Client: The target is a bacterial polymerase beta nucleotidyltransferase domain-containing protein, with this sequence: MSKRDIRVLLNDILLAHAKVIITEEVERAGYRVRRILLFGSRARGEARPDSDWDLFVVVDREASFHEREDLASRICWRLAQEGIFADVFVQSEKTVEERKTDTGRLTYYALKEGVPI

The starting design is a 93-residue minibinder: MSYKFRKYLAFRKLRRHQFKVIKLGSKAGFSLKEAKDYLKKNFDSIASKLKERFGISISFEEFEKELEELLEELKKNHPDEYNKIERNEYKNQ

A model of the two together, with the target as the first chain:
Amino acid sequence: MSKRDIRVLLNDILLAHAKVIITEEVERAGYRVRRILLFGSRARGEARPDSDWDLFVVVDREASFHEREDLASRICWRLAQEGIFADVFVQSEKTVEERKTDTGRLTYYALKEGVPI
Amino acid sequence: MSYKFRKYLAFRKLRRHQFKVIKLGSKAGFSLKEAKDYLKKNFDSIASKLKERFGISISFEEFEKELEELLEELKKNHPDEYNKIERNEYKNQ
Repeated sequence: MSKRDIRVLLNDILLAHAKVIITEEVERAGYRVRRILLFGSRARGEARPDSDWDLFVVVDREASFHEREDLASRICWRLAQEGIFADVFVQSEKTVEERKTDTGRLTYYALKEGVPI
Repeated sequence: MSYKFRKYLAFRKLRRHQFKVIKLGSKAGFSLKEAKDYLKKNFDSIASKLKERFGISISFEEFEKELEELLEELKKNHPDEYNKIERNEYKNQ
């Protein structure tokens, strides 16, 4: 197994662990995870080893901006404790459907390049 | 993406970078003062990368405001983590 193959495997293990943490925090907040998309440089294959993980989390129900930002912050904190430095964005499935074609919104870019984890 | 959204994203990335530097610095035994000094010393490089990625120019005053807000958030919402970071100040005798 080459060093590059080991790094790919470790990234998969990292993302599986991130998925568990995200799911736990989302459920603790009273929501359900619909999708988690990896986007940004890591999804495009342009990442450096020290690049952050850009994660777009789709949940089942509407939440206020403050509730979504609080949830994202809690997820980021738990991930950082495991050595995973991520930028986490939370949005409801309904709002994702409404915004998926709006090029002024992050949703458009997350869906365009996003890879499910 | 609109200017307001790019600015929002740029500032989120700034805060995550500042946090990452503080947390990694603490693990390496650097004081909070040293981590803050490192961030301020590297302001031009950080600002340049935000401009390149998001098309957003940040001022040093905005950079400092974000750093102080991050530290207040840590102190208020994560006091055990904040206390660990603060306790490193003696290491540079």

How does it sit on the target?

Consultant: All structures and outcomes here are computed, and no binder has been made or measured. The binder's first helix provides most of the interface. Its Arg12 and Lys13 meet acidic target residues, while Phe19, Lys20, Lys23 and Leu24 lie across a patch formed by the target's Trp77, Ala80 and Phe85. Further along the binder, Leu74, His78 and Glu81 gather around that same tryptophan.

Client: What does R16K do? The binder's Arg16, in the first helix, rests against the target's Cys76.

Consultant: This mutant ranks lower than the starting design, which stays in place. No reliable bound arrangement emerges, so lysine's contacts are unknown. Since the charge is preserved, arginine's longer reach or flat guanidinium group may be what matters.

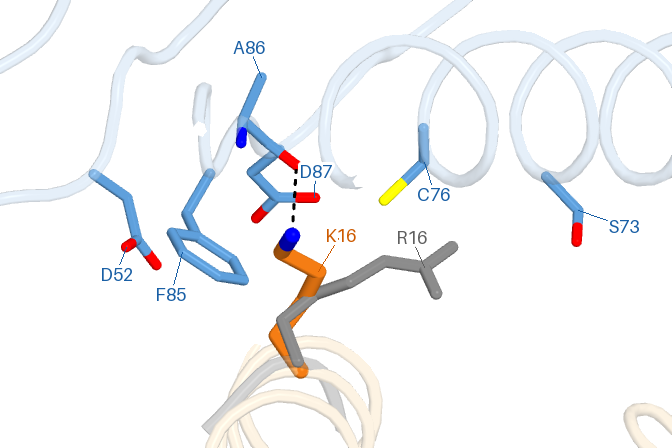
R16K near the target's Cys76 and Asp87, with the old side chain gray, the new one orange and target residues blue. The close-ups each come from a single predicted structure, whose polar contacts are dashed; the discussion ignores those that don't recur across predictions.

Client: And H78N? His78 sits in a binder loop, where it lies against the target's Trp77 and hydrogen-bonds to it.

Consultant: The predicted effect is strongly negative, and the substitution is dropped. The mutant cannot be placed on the target with confidence. Asparagine can still form hydrogen bonds, so the loss of histidine's ring against the tryptophan is a plausible cause.

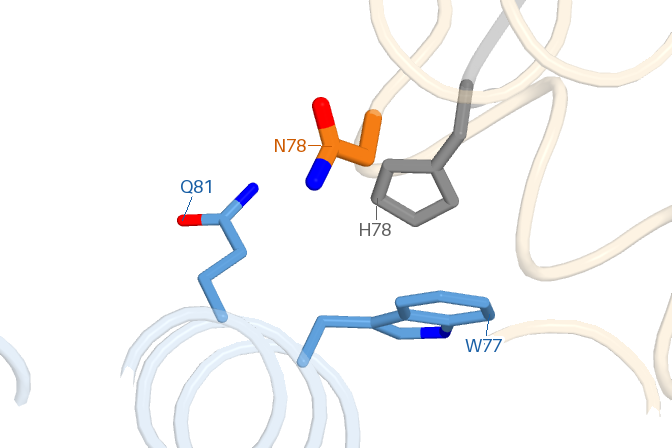
H78N beside the target's Trp77 and Gln81.

Client: M1Y changes the loop residue at the binder's N-terminus, which touches the target's Tyr109. How does it fare?

Consultant: It is expected to be a weaker binder, so Met1 stays. The modelled complex is too uncertain to show why, though flexible methionine may fit this spot more easily than a bulky, rigid ring.

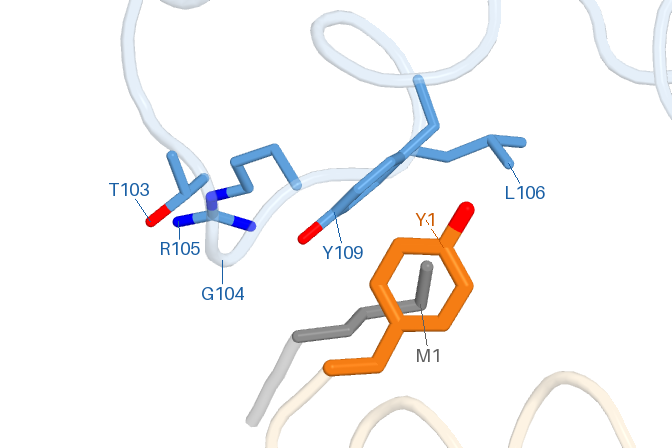
M1Y with the target's Arg105, Leu106 and Tyr109.

Client: What about R12L? In the binder's first helix, Arg12 forms salt bridges with the target's Glu69 and Asp87, hydrogen-bonds to the backbone of its Val88 and leans on its Phe89.

Consultant: That is predicted to be very harmful, and it is set aside. There is no dependable structure to inspect, but leucine can form neither salt bridges nor side-chain hydrogen bonds, so it presumably leaves those polar target groups without a partner.

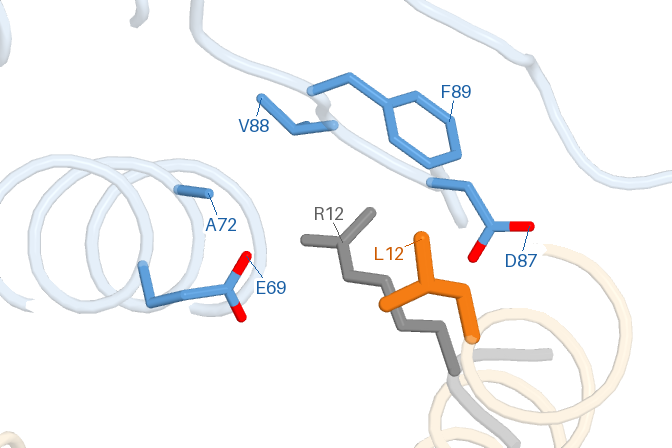
R12L among the target's Glu69, Asp87, Val88 and Phe89.

Client: And R12K, with lysine replacing the arginine between those same target acids?

Consultant: It ranks lower than the starting design, by less than leucine does, and Arg12 remains. Its placement is again uncertain. Positive charge probably helps, but a single amino group seems unable to reach both acids and the backbone as arginine's broad tip does.

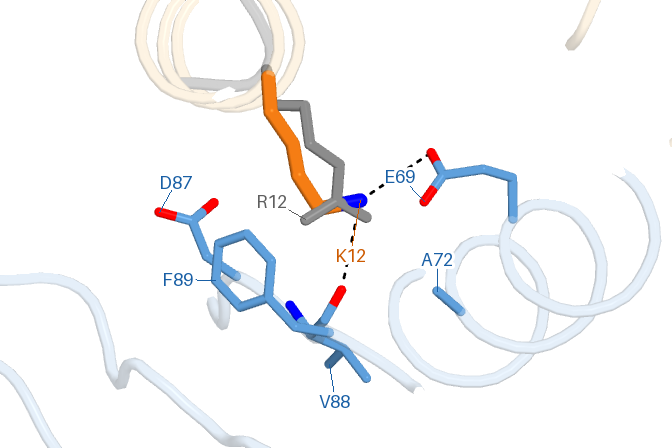
R12K with the target's Glu69, Asp87 and Phe89.

Client: E52K reverses a charge in the binder's second helix, where Glu52 has no lasting contact with the target. What happens?

Consultant: The substitution is predicted to be neutral and is not carried forward. Lys52 also stays clear of the target, which probably explains the tolerance. Elsewhere, the binder's Arg16 picks up a contact with the target's Asp87, to no evident advantage.

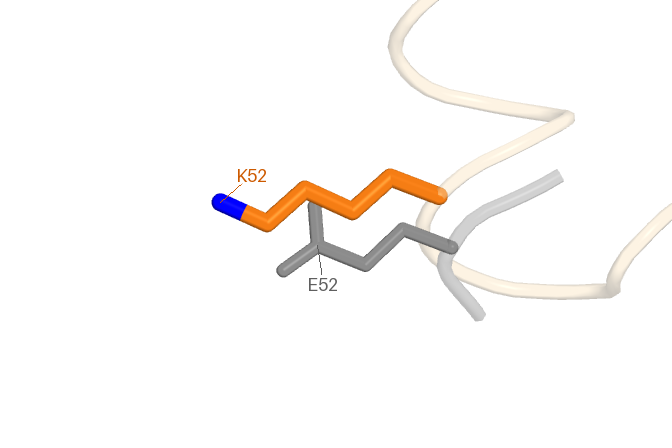
E52K on the binder, with no target residue near enough to be drawn.

Client: How about K23F? Lys23, in the binder's first helix, lies over the target's Ala80 and Phe85.

Consultant: This mutant ranks higher and becomes the best design so far. Phe23 keeps both contacts and adds the target's Gln81, while the binder's Phe19 now reaches Phe85 too. This largely nonpolar patch probably suits a hydrophobic side chain better than a charged one.

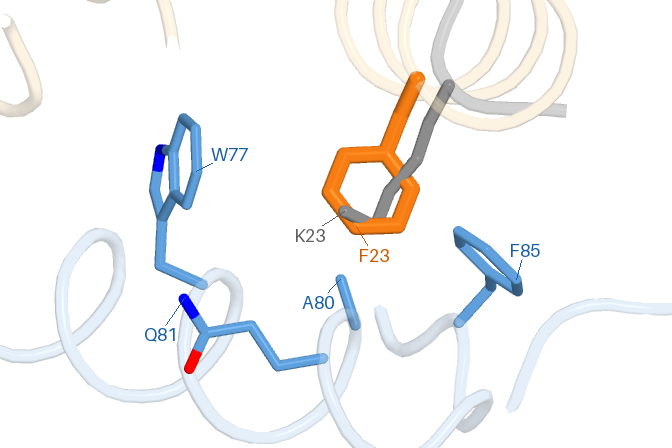
K23F against the target's Ala80, Gln81 and Phe85.

Client: With Phe23 in place, what does E81F do? Glu81, in the binder's fourth helix, touches the target's Trp77.

Consultant: The predicted effect is large and positive, so E81F joins K23F in the best design so far. Phe81 contacts the same tryptophan, although the binder's Phe19 slips off the target's Phe85. The gain likely lies in the quality of the contact, since an aromatic ring matches tryptophan's broad face better than a carboxylate does.

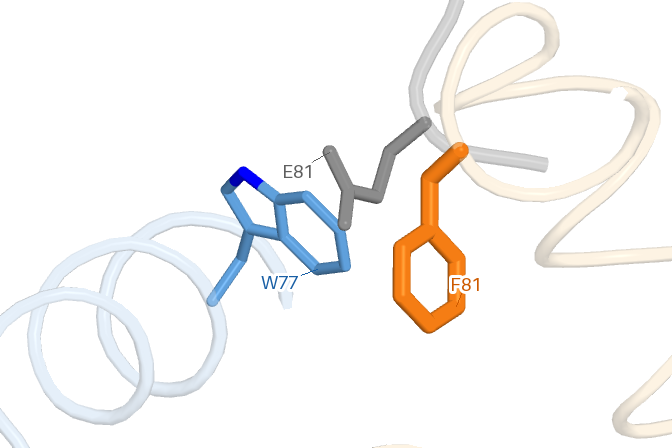
E81F next to the target's Trp77.

Client: And F5L? Near the start of the binder's first helix, Phe5 currently sits against the target's Arg105 and Leu106.

Consultant: It is predicted to be beneficial and is kept alongside K23F and E81F. Leu5 holds both contacts and also reaches the target's Tyr109. The binder's Tyr8 gains the target's Phe89, and its Phe19 returns to the target's Phe85. The smaller side chain may let the helix settle more snugly.

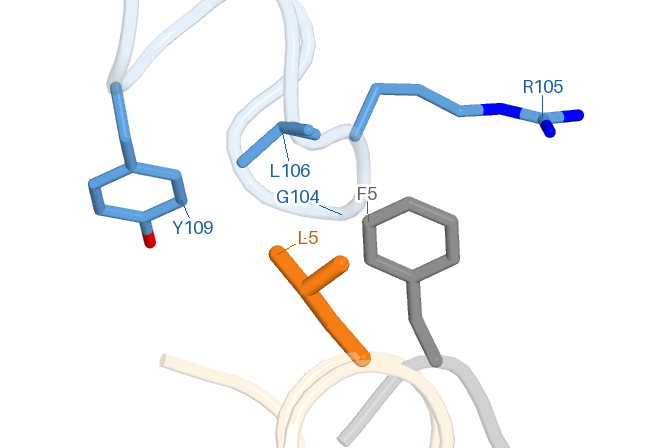
F5L among the target's Arg105, Leu106 and Tyr109.

Client: What of K13P? In the best design so far, Lys13 of the first helix only grazes the target's Asp52 and Asp87.

Consultant: This mutant is expected to be a much weaker binder, so Lys13 stays. No trustworthy bound structure results. Proline lacks the backbone amide hydrogen that a helix relies on, so it probably distorts the main binding helix right beside the binder's Arg12.

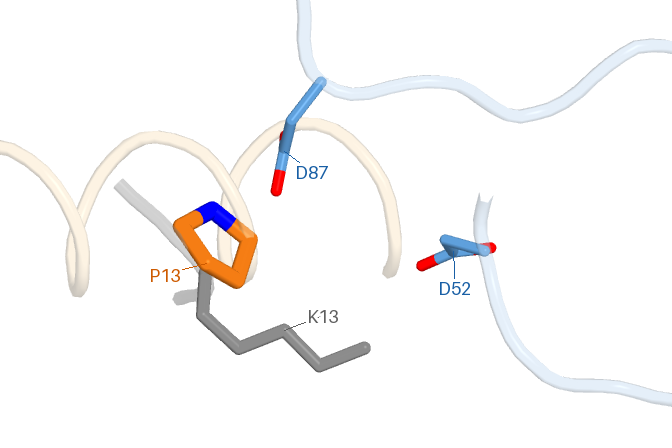
K13P near the target's Asp52 and Asp87.

Client: F23G removes the binder side chain that covers the target's Ala80, Gln81 and Phe85. How does that compare?

Consultant: It ranks far lower than the best design so far and is discarded. Gly23 makes no persistent contact, and the binder's Phe19 loses the target's Phe85, though its Leu74 gains the target's Trp77. Glycine likely leaves the patch uncovered and may also loosen the helix.

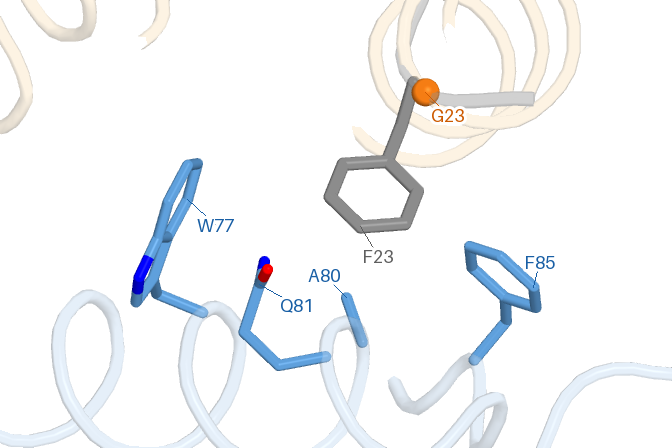
F23G with the target's Ala80, Gln81 and Phe85.

Client: And H78L? At this stage the binder's loop histidine rests on the target's Trp77 without a hydrogen bond.

Consultant: The substitution is predicted to be deleterious, and His78 is retained. Leu78 still touches the tryptophan, but the binder's Phe81 no longer does, and its Phe19 loses the target's Phe85. Taken with the asparagine mutant, this suggests that histidine's flat ring helps organize the packing around Trp77.

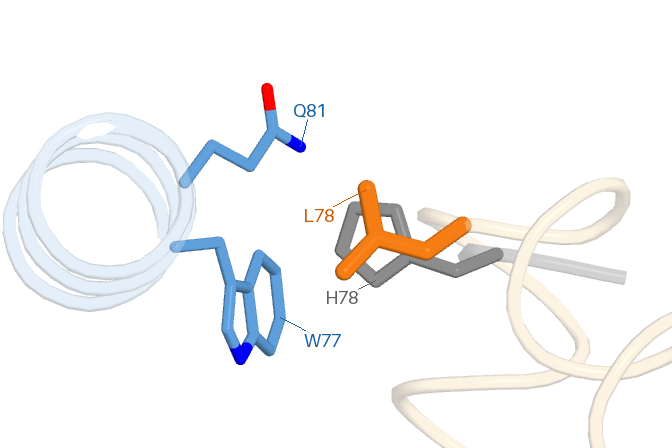
H78L alongside the target's Trp77 and Gln81.

Client: What does K20R bring? Lys20, in the binder's first helix, now lies against the target's Phe85.

Consultant: The ranking is essentially unchanged, so the lysine stays. Arg20 keeps that contact, adding a salt bridge to the target's Asp52 and a hydrogen bond to the backbone of its Asp50. These additions do not explain the level result; perhaps the cost of shedding water offsets them.

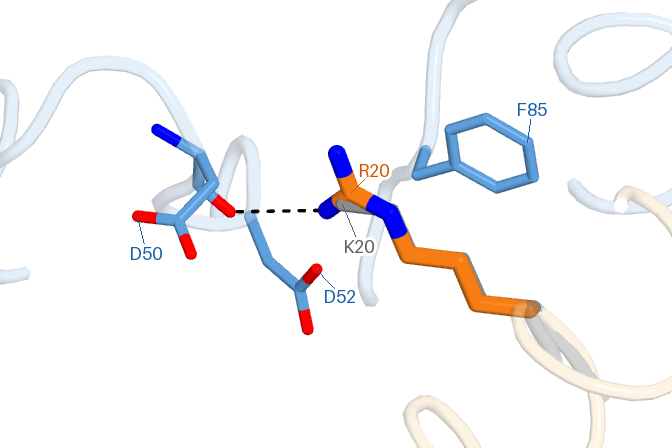
K20R with the target's Asp50, Asp52 and Phe85.

Client: How about F23I, putting isoleucine where the binder's ring meets the target's Ala80, Gln81 and Phe85?

Consultant: It is predicted to be harmless but no improvement, so Phe23 remains. Ile23 touches the target's Trp77 and Phe85; the binder's Leu74 gains the former and its Phe19 loses the latter. Considering lysine and glycine too, this position seems to need hydrophobic bulk, with or without a ring.

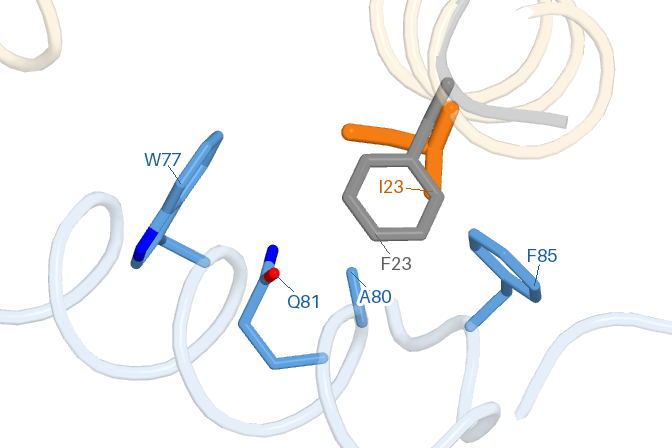
F23I beside the target's Trp77, Ala80 and Phe85.

Client: And E73H? Glu73, in the binder's third helix, hydrogen-bonds to the target's Ser73.

Consultant: The predicted effect is negligible, and the substitution is not adopted. His73 bonds to the same serine, which suggests that a negative charge is not needed here.

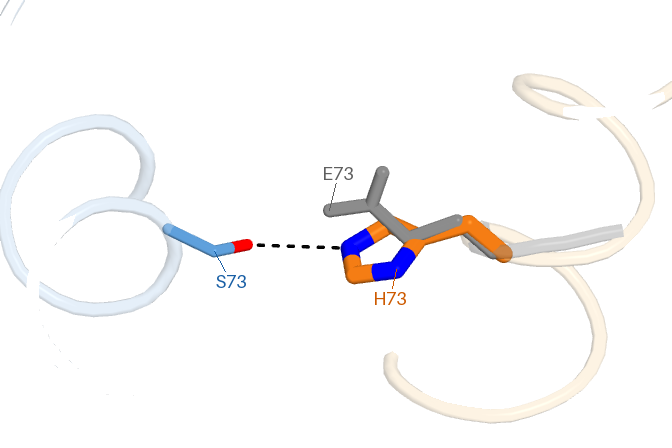
E73H next to the target's Ser73.

Client: F81M exchanges the binder's ring on the target's Trp77 for methionine. What follows?

Consultant: A much weaker binder is expected, so Phe81 stays. Met81 still touches the tryptophan, and the contacts alone do not account for the drop. Since glutamate also does much worse than phenylalanine, the likely requirement is ring-against-ring packing, which a flexible nonpolar chain does not reproduce.

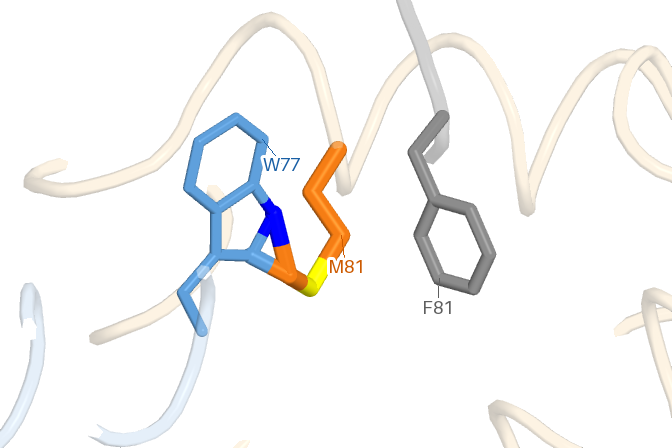
F81M against the target's Trp77.

Client: What about R12E? The binder's Arg12 still engages the target's Glu69, Asp87, Val88 backbone and Phe89.

Consultant: This is predicted to be highly deleterious and is not kept. Glu12 retains only the contact with Phe89, losing the salt bridges and the backbone hydrogen bond. Its negative charge is probably repelled by the target's acids as well.

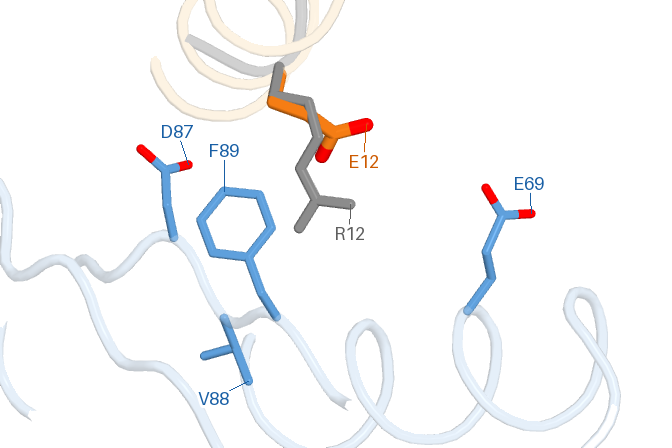
R12E among the target's Glu69, Asp87, Val88 and Phe89.

Client: Which design is best overall?

Consultant: The one carrying F5L, K23F and E81F, which ranks far higher than the starting design and has a confidently predicted interface. Its sequence is: MSYKLRKYLAFRKLRRHQFKVIFLGSKAGFSLKEAKDYLKKNFDSIASKLKERFGISISFEEFEKELEELLEELKKNHPDFYNKIERNEYKNQ

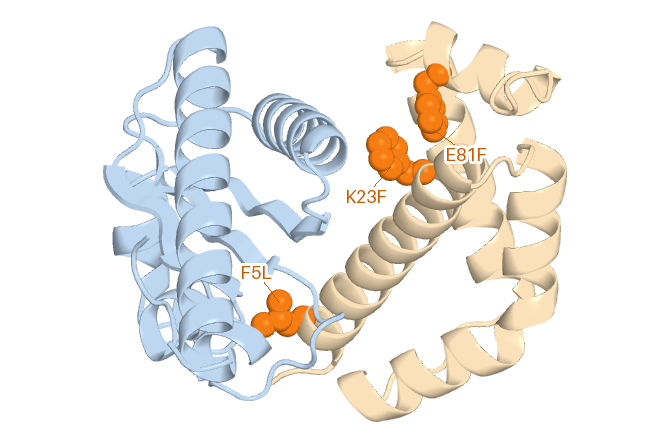
The whole final complex, with the target pale blue, the binder pale orange and the side chains that differ from the start as orange spheres.

Client: So what does this target want from a binder?

Consultant: The predictions favor an unbroken first helix with a charged anchor flanked by nonpolar packing. The anchor is the binder's Arg12, joining the target's Glu69, Asp87 and Val88 backbone; leucine, glutamate and even lysine fall short there. Arginine is also preferred to lysine at binder position 16.

On one side of the anchor, the predictions favor leucine over phenylalanine at binder position 5 and methionine over tyrosine at position 1, both by the target's Tyr109. On the other, they favor a substantial hydrophobic residue at binder position 23, either phenylalanine or isoleucine, over the target's Phe85. Around the target's Trp77 they favor rings, with phenylalanine at binder position 81 and histidine at 78.

Binder positions 20, 52 and 73 tolerate the substitutions tried, without predicted gain. The changes to avoid are losing Arg12, placing proline at 13 or glycine at 23, and trading either ring beside the target's Trp77 for a nonaromatic side chain.